Mutating a nanobody against a bacterial deaminase domain

The target was a bacterial protein containing a CMP/dCMP-type deaminase domain, and the sequence used may represent only one domain of it. The binding site spanned the face of its N-terminal helix and a nearby loop leading into a strand.

Target sequence: MYLTDSFFMQAAYKQAICAYNQNEVPVGAVIIAPDGAIVAQAYNMVEQTNNPFAHAEMLAIEAAASSIGDWRLQGYSIYVTLEPCALCMQAIIRSRISTLVFATRSLQEGFSLDRYTTFQLYQIPITIREGCGQRQAAELLRKFFRKKRRDGGKQEDIR

Starting nanobody sequence: QVQLVESGGGLVQPRGSLRLSCAASGFTSSINAISWYRQAPGKEREMVSTILIEDGLTNYSDSVKGRFTISRDNAKNTVYLHMNSLKPEDTAVYYCNAMSRNGRPWGQGTQVTVSS

Backbone model:
Amino acid sequence: MYLTDSFFMQAAYKQAICAYNQNEVPVGAVIIAPDGAIVAQAYNMVEQTNNPFAHAEMLAIEAAASSIGDWRLQGYSIYVTLEPCALCMQAIIRSRISTLVFATRSLQEGFSLDRYTTFQLYQIPITIREGCGQRQAAELLRKFFRKKRRDGGKQEDIR
Amino acid sequence: QVQLVESGGGLVQPRGSLRLSCAASGFTSSINAISWYRQAPGKEREMVSTILIEDGLTNYSDSVKGRFTISRDNAKNTVYLHMNSLKPEDTAVYYCNAMSRNGRPWGQGTQVTVSS
Repeated sequence: MYLTDSFFMQAAYKQAICAYNQNEVPVGAVIIAPDGAIVAQAYNMVEQTNNPFAHAEMLAIEAAASSIGDWRLQGYSIYVTLEPCALCMQAIIRSRISTLVFATRSLQEGFSLDRYTTFQLYQIPITIREGCGQRQAAELLRKFFRKKRRDGGKQEDIR
Repeated sequence: QVQLVESGGGLVQPRGSLRLSCAASGFTSSINAISWYRQAPGKEREMVSTILIEDGLTNYSDSVKGRFTISRDNAKNTVYLHMNSLKPEDTAVYYCNAMSRNGRPWGQGTQVTVSS
């Protein structure tokens, strides 16, 4: 585990808490420049925007590209508290992000569930690390879905 | 709206020390992180150090690790950059920047000059 992964994942986790407090699936993301600068932060906003694409990763990528004035994020890293879904993984790849770090796996919609996907065909040159901050990210997700079961029924919301 | 004011810059001899201050005002509860950046003449602005305000966790660029220390005083809404073992290469305008819920405001900058 890289020494700085915990620092950046903690920043992403604070965004996940923002999503939790807005009654959104608690996922947070940050985008990191090659020199270690945090250039964007975002949290999940699907319900409040009625936008199925308003995932933390998508919003963070948009904010980073706007902030630097370039859609090409080569050399940049994204830290996200939950394994990206296939859609967000494609967005990460298309934006040319060099490194993905995620805290906990998504058992319902994670990109890794489809082992024979486009990712293998392209031999995508992206570094992927997982597990940093897993415990706290998983706990926040479990707390959110337990609350949802009490309030309205048995459902595991999948981002 | 958050405003940032840097202070503490100046002229210093090599191997000397300085302390920069970044005083935050306005809606300071919205600030998640404060970073120091620097920009030397003819160069791009580069990250120096970041502190996460709530947790106190810190990060440093490789060029300053071991020589610079970032710290906070939340009661005064101020973040400090303690610069030791200064080199001529540290000569730059130093800026603080806040990552807040509603934007990324910058301070005006403070000049640090390390005489060769």

Residues are numbered sequentially along each chain, without an antibody numbering scheme. All structures and effects on binding were computed from predictions of the interface, and none was measured.

In the starting model, the nanobody's CDR2 lay against the target helix at Phe7, Gln10 and Lys14. Framework residues Tyr37 and Met47 met the target loop at Asp35, Gly36 and Ala37, while CDR3 and CDR1 reached the stretch from Ile38 to Gln41. Each step was made on the running best, initially the starting design, and compared with it. All mutations were in the nanobody.

1. The first step was N32H/L52W/N59F. Asn32 in CDR1 had hydrogen-bonded to target Gln41, while in CDR2 Leu52 had packed against target Phe7 and Gln10, and Asn59 against Phe7. The variant was a far poorer predicted binder and was dropped. It could not be placed on the target with confidence. Larger aromatic side chains may have crowded Phe7, but no single mutation could be blamed.

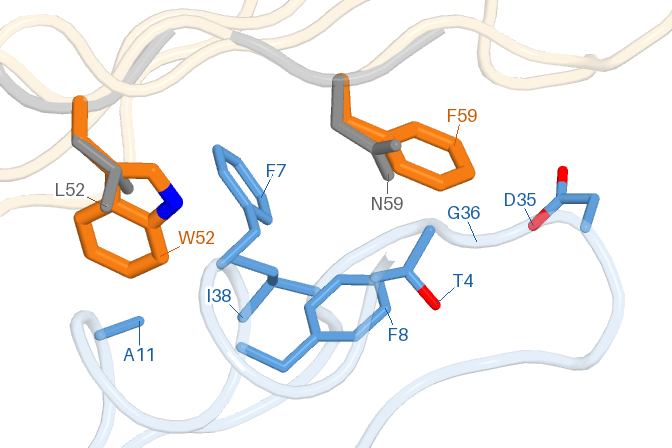
L52W and N59F near target Phe7, Phe8 and Ala11, with the variant overlaid on the earlier pose, old side chains in gray, new ones in orange and target residues in blue. Each close-up shows one of several predicted models, with close polar atoms joined by dashes; only those that persist from model to model count as bonds in the text.

2. E54D shortened an acidic CDR2 side chain that had formed a salt bridge with target Lys14. The mutation was predicted to improve binding, and the variant became the running best. Asp54 only grazed Lys14, and the backbone hydrogen bond from nanobody Met47 to target Asp35 disappeared. The contacts did not explain the gain, although they suggested that this salt bridge was dispensable.

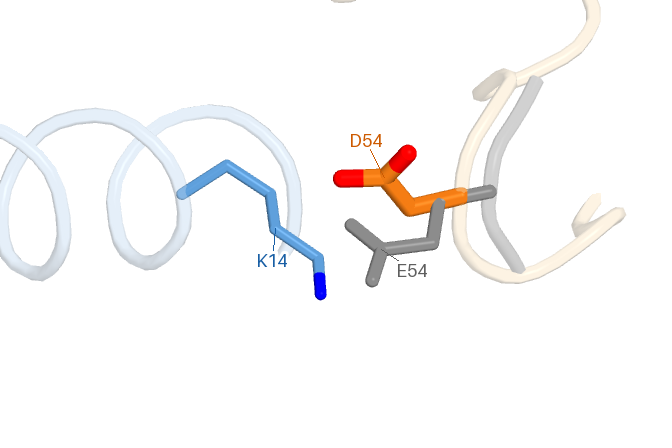
E54D beside target Lys14.

3. M99L replaced a CDR3 methionine that had lain along target Ile38, Val39, Ala40 and Gln41. Predicted binding was essentially unchanged, so Met99 stayed. Leucine touched only Ile38 and Gln41, and the Met47 hydrogen bond returned. A shorter, branched hydrophobic residue apparently covered enough of this surface.

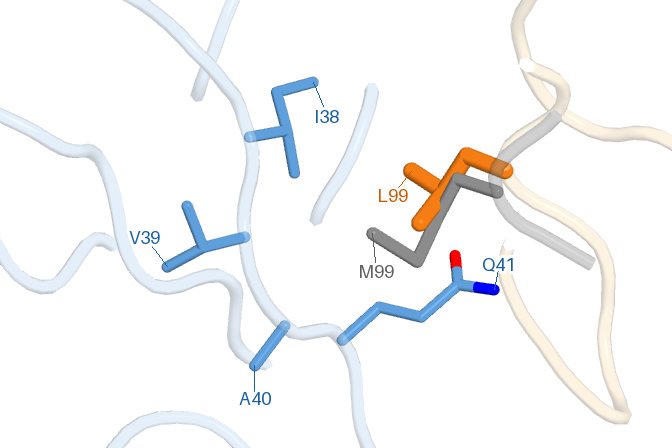
M99L along target Ile38, Val39, Ala40 and Gln41.

4. R104Q removed the charge from a CDR3 residue that had hydrogen-bonded to the backbone of target Ile38 and packed against Val39. The variant underperformed badly in silico and was set aside. Gln104 bonded to the Val39 backbone instead, and nanobody Met99 lost touch with target Ala40, although the Met47 hydrogen bond reappeared. A shorter, neutral donor seemed a poor substitute for arginine.

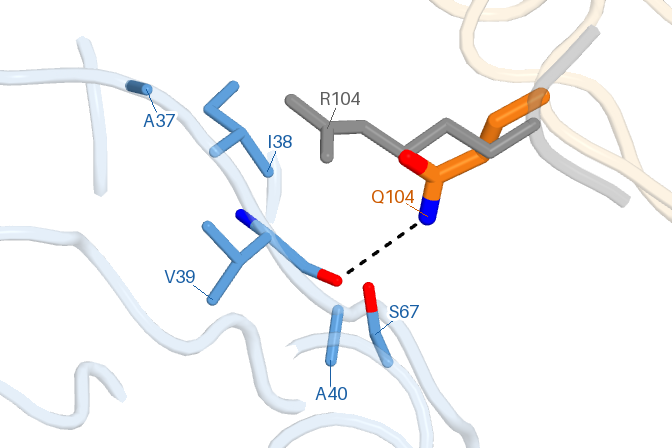
R104Q near target Ile38, Val39 and Ser67.

5. In CDR2, L57A trimmed a leucine that had rested on target Phe7 and Gln10. Predicted binding was sharply reduced, and Leu57 was retained. Alanine still touched Phe7 but no longer reached Gln10, and a new contact between nanobody Asn32 and target Lys14 did not compensate. Leucine probably buried helix surface that a methyl group left exposed.

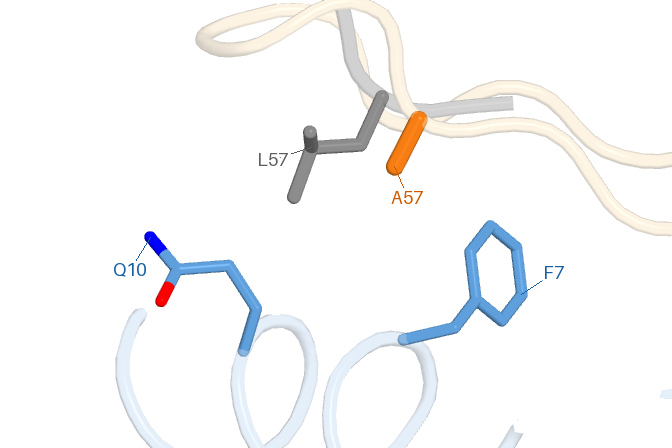
L57A beside target Phe7 and Gln10.

6. N59W put tryptophan in place of the asparagine that adjoined target Phe7. This mutation was predicted to impair binding severely and was not kept. No reliable binding pose emerged. Although aromatic rings often pack well together, there may have been too little room here for an indole.

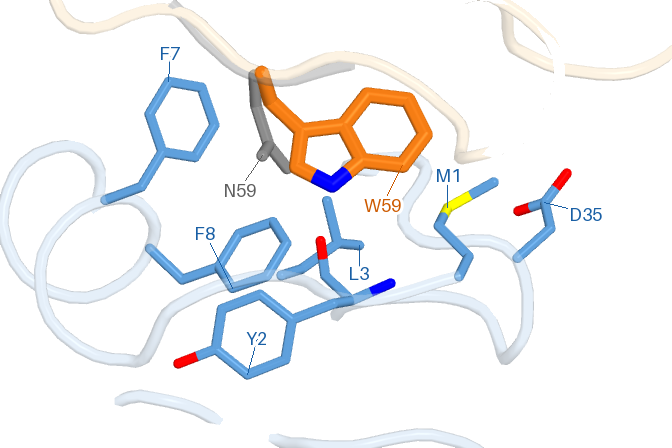
N59W near target Phe7, Phe8 and Asp35, with the variant overlaid on the earlier pose.

7. D54V/D55L/L57F made CDR2 more hydrophobic. Asp54 had brushed target Lys14, Asp55 had formed a salt bridge with Lys14 and both packed against and hydrogen-bonded to Gln10, and Leu57 had contacted Phe7 and Gln10. Predicted binding fell steeply, and the variant was discarded. Its position on the target was uncertain. Removing the acidic partners of Lys14 was a plausible cause, but it could not be separated from the added bulk at position 57.

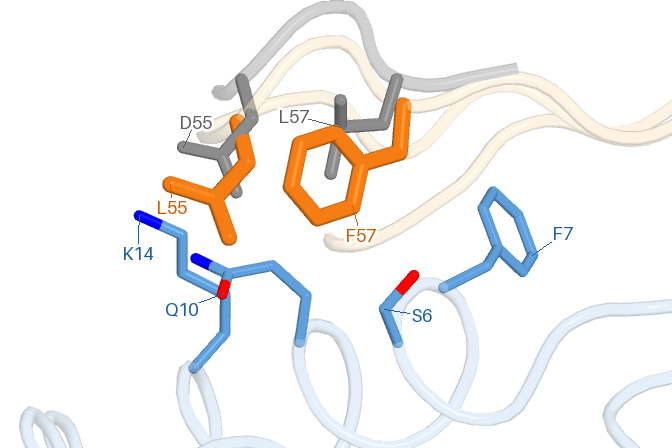
D55L and L57F near target Phe7, Gln10 and Lys14, with the variant overlaid on the earlier pose.

8. N59I placed a branched aliphatic side chain where asparagine had packed against target Phe7. The result was a much poorer predicted binder, so Asn59 remained. Again no pose could be trusted. Since isoleucine is far smaller than tryptophan, size alone seemed an incomplete explanation, and the polarity or shape of asparagine may have mattered.

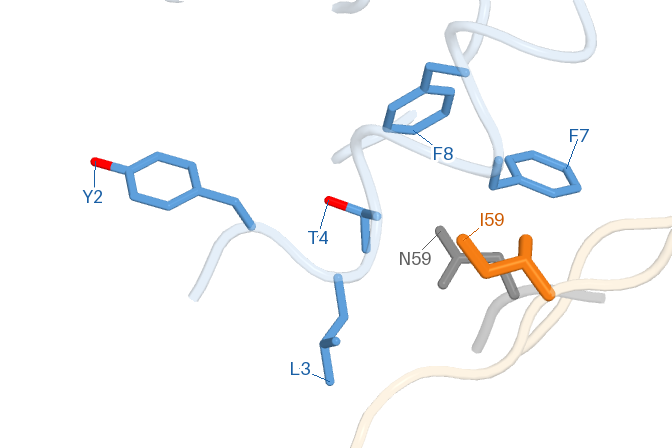
N59I near target Thr4, Phe7 and Phe8.

9. R104V substituted a short hydrophobic residue for the arginine that reached the target's Ile38 backbone and Val39. The running best far outperformed this variant in silico and was retained. Val104 made no lasting contact with the target. The Met47 hydrogen bond returned, but nanobody Met99 lost its packing on target Val39, and Ser100 lost its backbone hydrogen bond to target Gln41. Arginine may therefore have helped hold CDR3 against the strand.

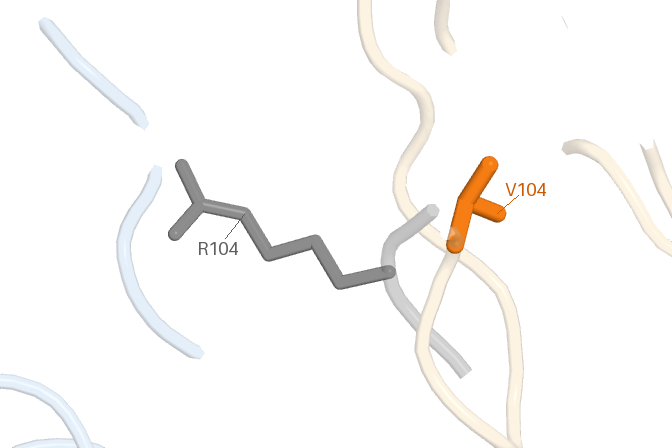
R104V, with the earlier nanobody overlaid on the new pose and no target residue near enough to be drawn.

10. R104K exchanged one basic residue for another at the same contact with target Ile38 and Val39. Predicted binding was greatly reduced, and Arg104 stayed. Lysine preserved the hydrogen bond to the Ile38 backbone, and the Met47 bond reappeared. However, lysine did not pack on Val39, and nanobody Met99 lost contact with Val39 and Ala40. Together, steps 4, 9 and 10 suggested that the site needed the reach and flat guanidinium group of arginine, beyond a positive charge or a hydrogen bond donor.

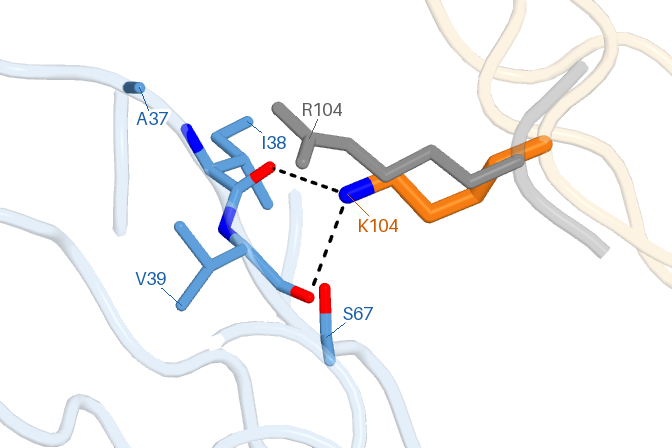
R104K near target Ile38, Val39 and Ser67.

11. N32D/A33V/S100T altered CDR1 and CDR3 together. Asn32 had hydrogen-bonded to target Gln41, as had the backbone of Ser100, while Ala33 had made no stable contact. This variant outperformed the running best in silico and replaced it. Asp32 hydrogen-bonded to both Gln15 and Gln41 of the target and packed against Gln41, and Val33 reached target Ile38. Thr100 made only marginal contact with Gln41, and the Met47 hydrogen bond was restored. A carboxylate suits glutamine amide donors and valine suits an isoleucine surface, so either could have contributed, but no mutation was tested alone.

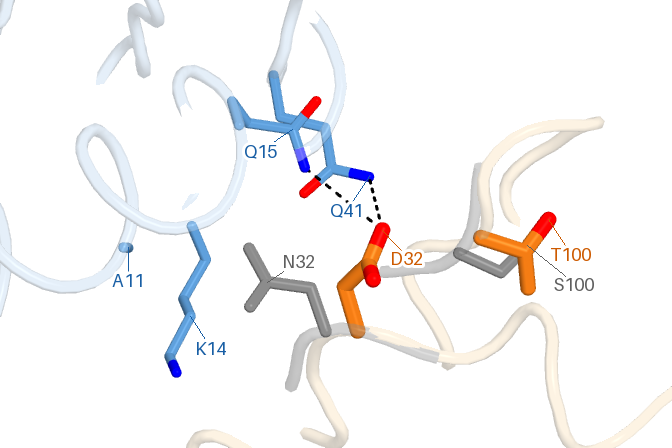
N32D and S100T near target Lys14, Gln15 and Gln41.

12. The next step was V33I/L52F/N59T. Val33 had touched target Ile38, Leu52 had by now packed against Phe7, Gln10 and Ala11, and Asn59 against Phe7. The combination was predicted to impair binding greatly and was not carried forward. Ile33 and Thr59 kept the same partners, whereas Phe52 traded Gln10 for Lys14. Nanobody Asp55 lost its hydrogen bond to target Gln10, Asp32 its packing on Gln41, and Met47 its packing on Asp35. The larger ring may have shifted CDR2, although the other mutations could also have been responsible.

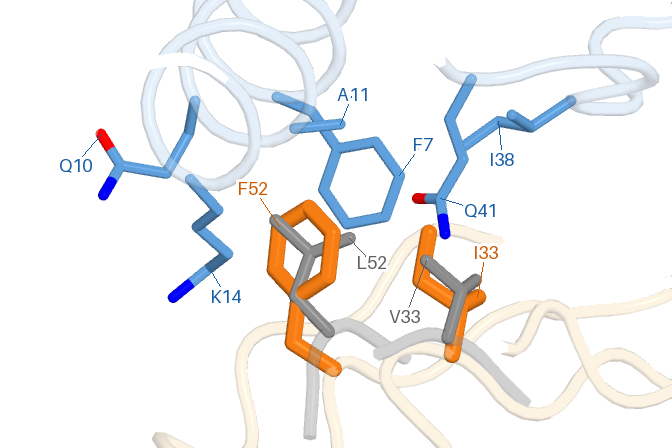
L52F and V33I near target Phe7, Ala11, Lys14 and Ile38.

13. R101K changed a CDR3 arginine that had only skimmed target Gln41. Predicted binding stayed about the same, and Arg101 was kept. Lysine lightly touched target Cys18 and Gln41. The exchange that had been costly at position 104 was tolerated here, probably because this residue lay at the rim of the interface.

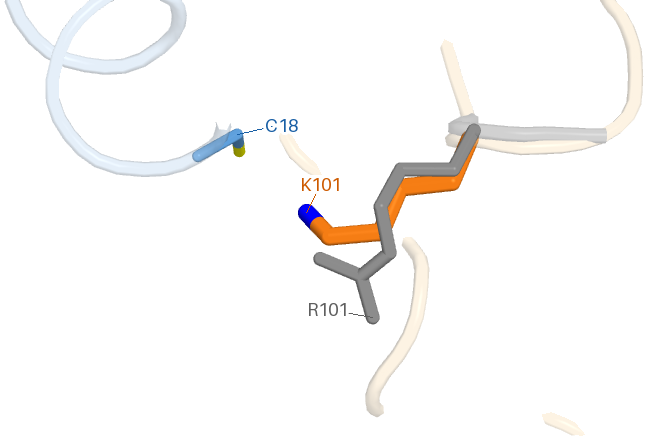
R101K beside target Cys18.

14. L52D/L57F/T58I changed CDR2, where Leu52 had covered target Phe7, Gln10 and Ala11, Leu57 had covered Phe7 and Gln10, and Thr58 had scarcely met Phe7. The variant was a far poorer predicted binder and was dropped. No dependable pose was found. Burying a carboxylate against a largely nonpolar patch would be costly, though the effect of L52D was not isolated.

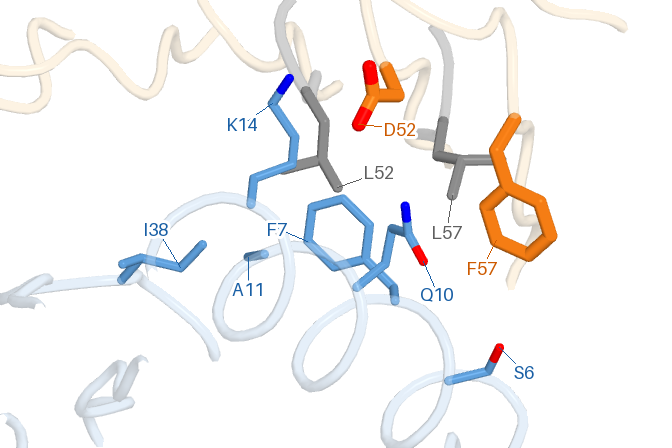
L52D and L57F near target Phe7, Gln10 and Ala11.

15. D55A/L57V/M99N affected both halves of the site. Asp55 had engaged target Gln10 and Lys14, Leu57 had packed on Phe7 and Gln10, and Met99 had spanned Ile38 to Gln41. Predicted binding was strongly reduced, leaving the running best in place. The variant had no well-defined pose. It plausibly lost both charge pairing and hydrophobic packing, but the share of each mutation was unknown.

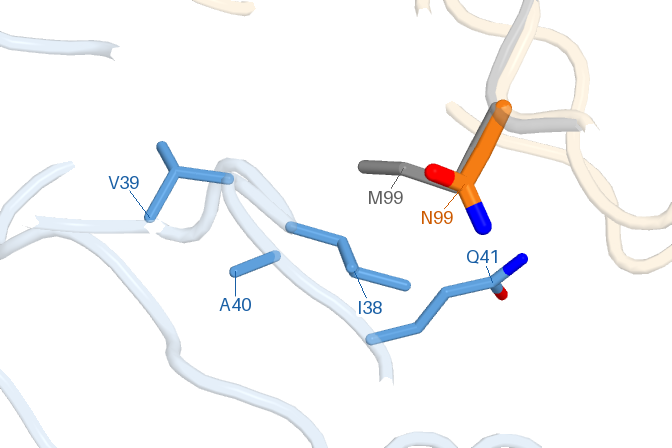
M99N along target Ile38 to Gln41, with the variant overlaid on the earlier pose.

The best design overall came from step 11 and carried N32D/A33V/E54D/S100T. It was a far better predicted binder than the starting nanobody, and its interface was modelled with confidence.

Final nanobody sequence: QVQLVESGGGLVQPRGSLRLSCAASGFTSSIDVISWYRQAPGKEREMVSTILIDDGLTNYSDSVKGRFTISRDNAKNTVYLHMNSLKPEDTAVYYCNAMTRNGRPWGQGTQVTVSS

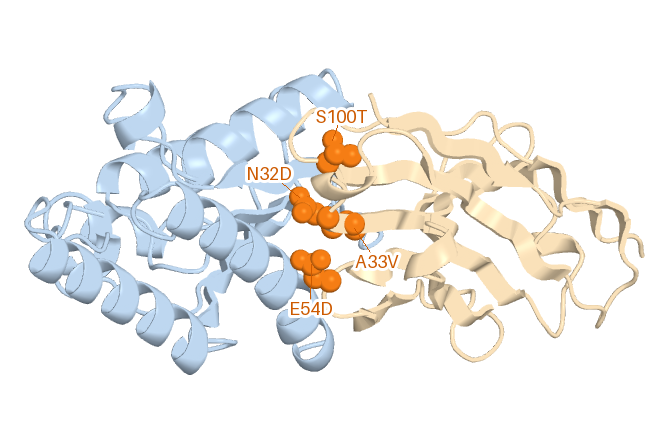
The final complex, with the target in pale blue, the nanobody in pale orange and the side chains that differ from the start as orange spheres.

Against the target helix, the predictions favored Leu52, Leu57 and a small polar Asn59 around Phe7, supported by Thr50, with Asp55 engaging Gln10 and Lys14. Aspartate was preferred to glutamate at nanobody position 54. Along the target loop and strand, they favored Arg104 against Ile38, Val39 and, in the final model, Ser67, together with a hydrophobic methionine or leucine at position 99. Asp32 facing target Gln15 and Gln41 and Val33 facing Ile38 were favored as a set with Thr100. Framework Tyr37 and Met47 covered the target loop but were never varied.

The predictions argued against replacing Arg104, even with lysine, cutting Leu57 back to alanine, or putting tryptophan or isoleucine at position 59. They also disfavored every variant with an aromatic residue at position 52 or 57 or without Asp55, although those mutations were tested only in combinations.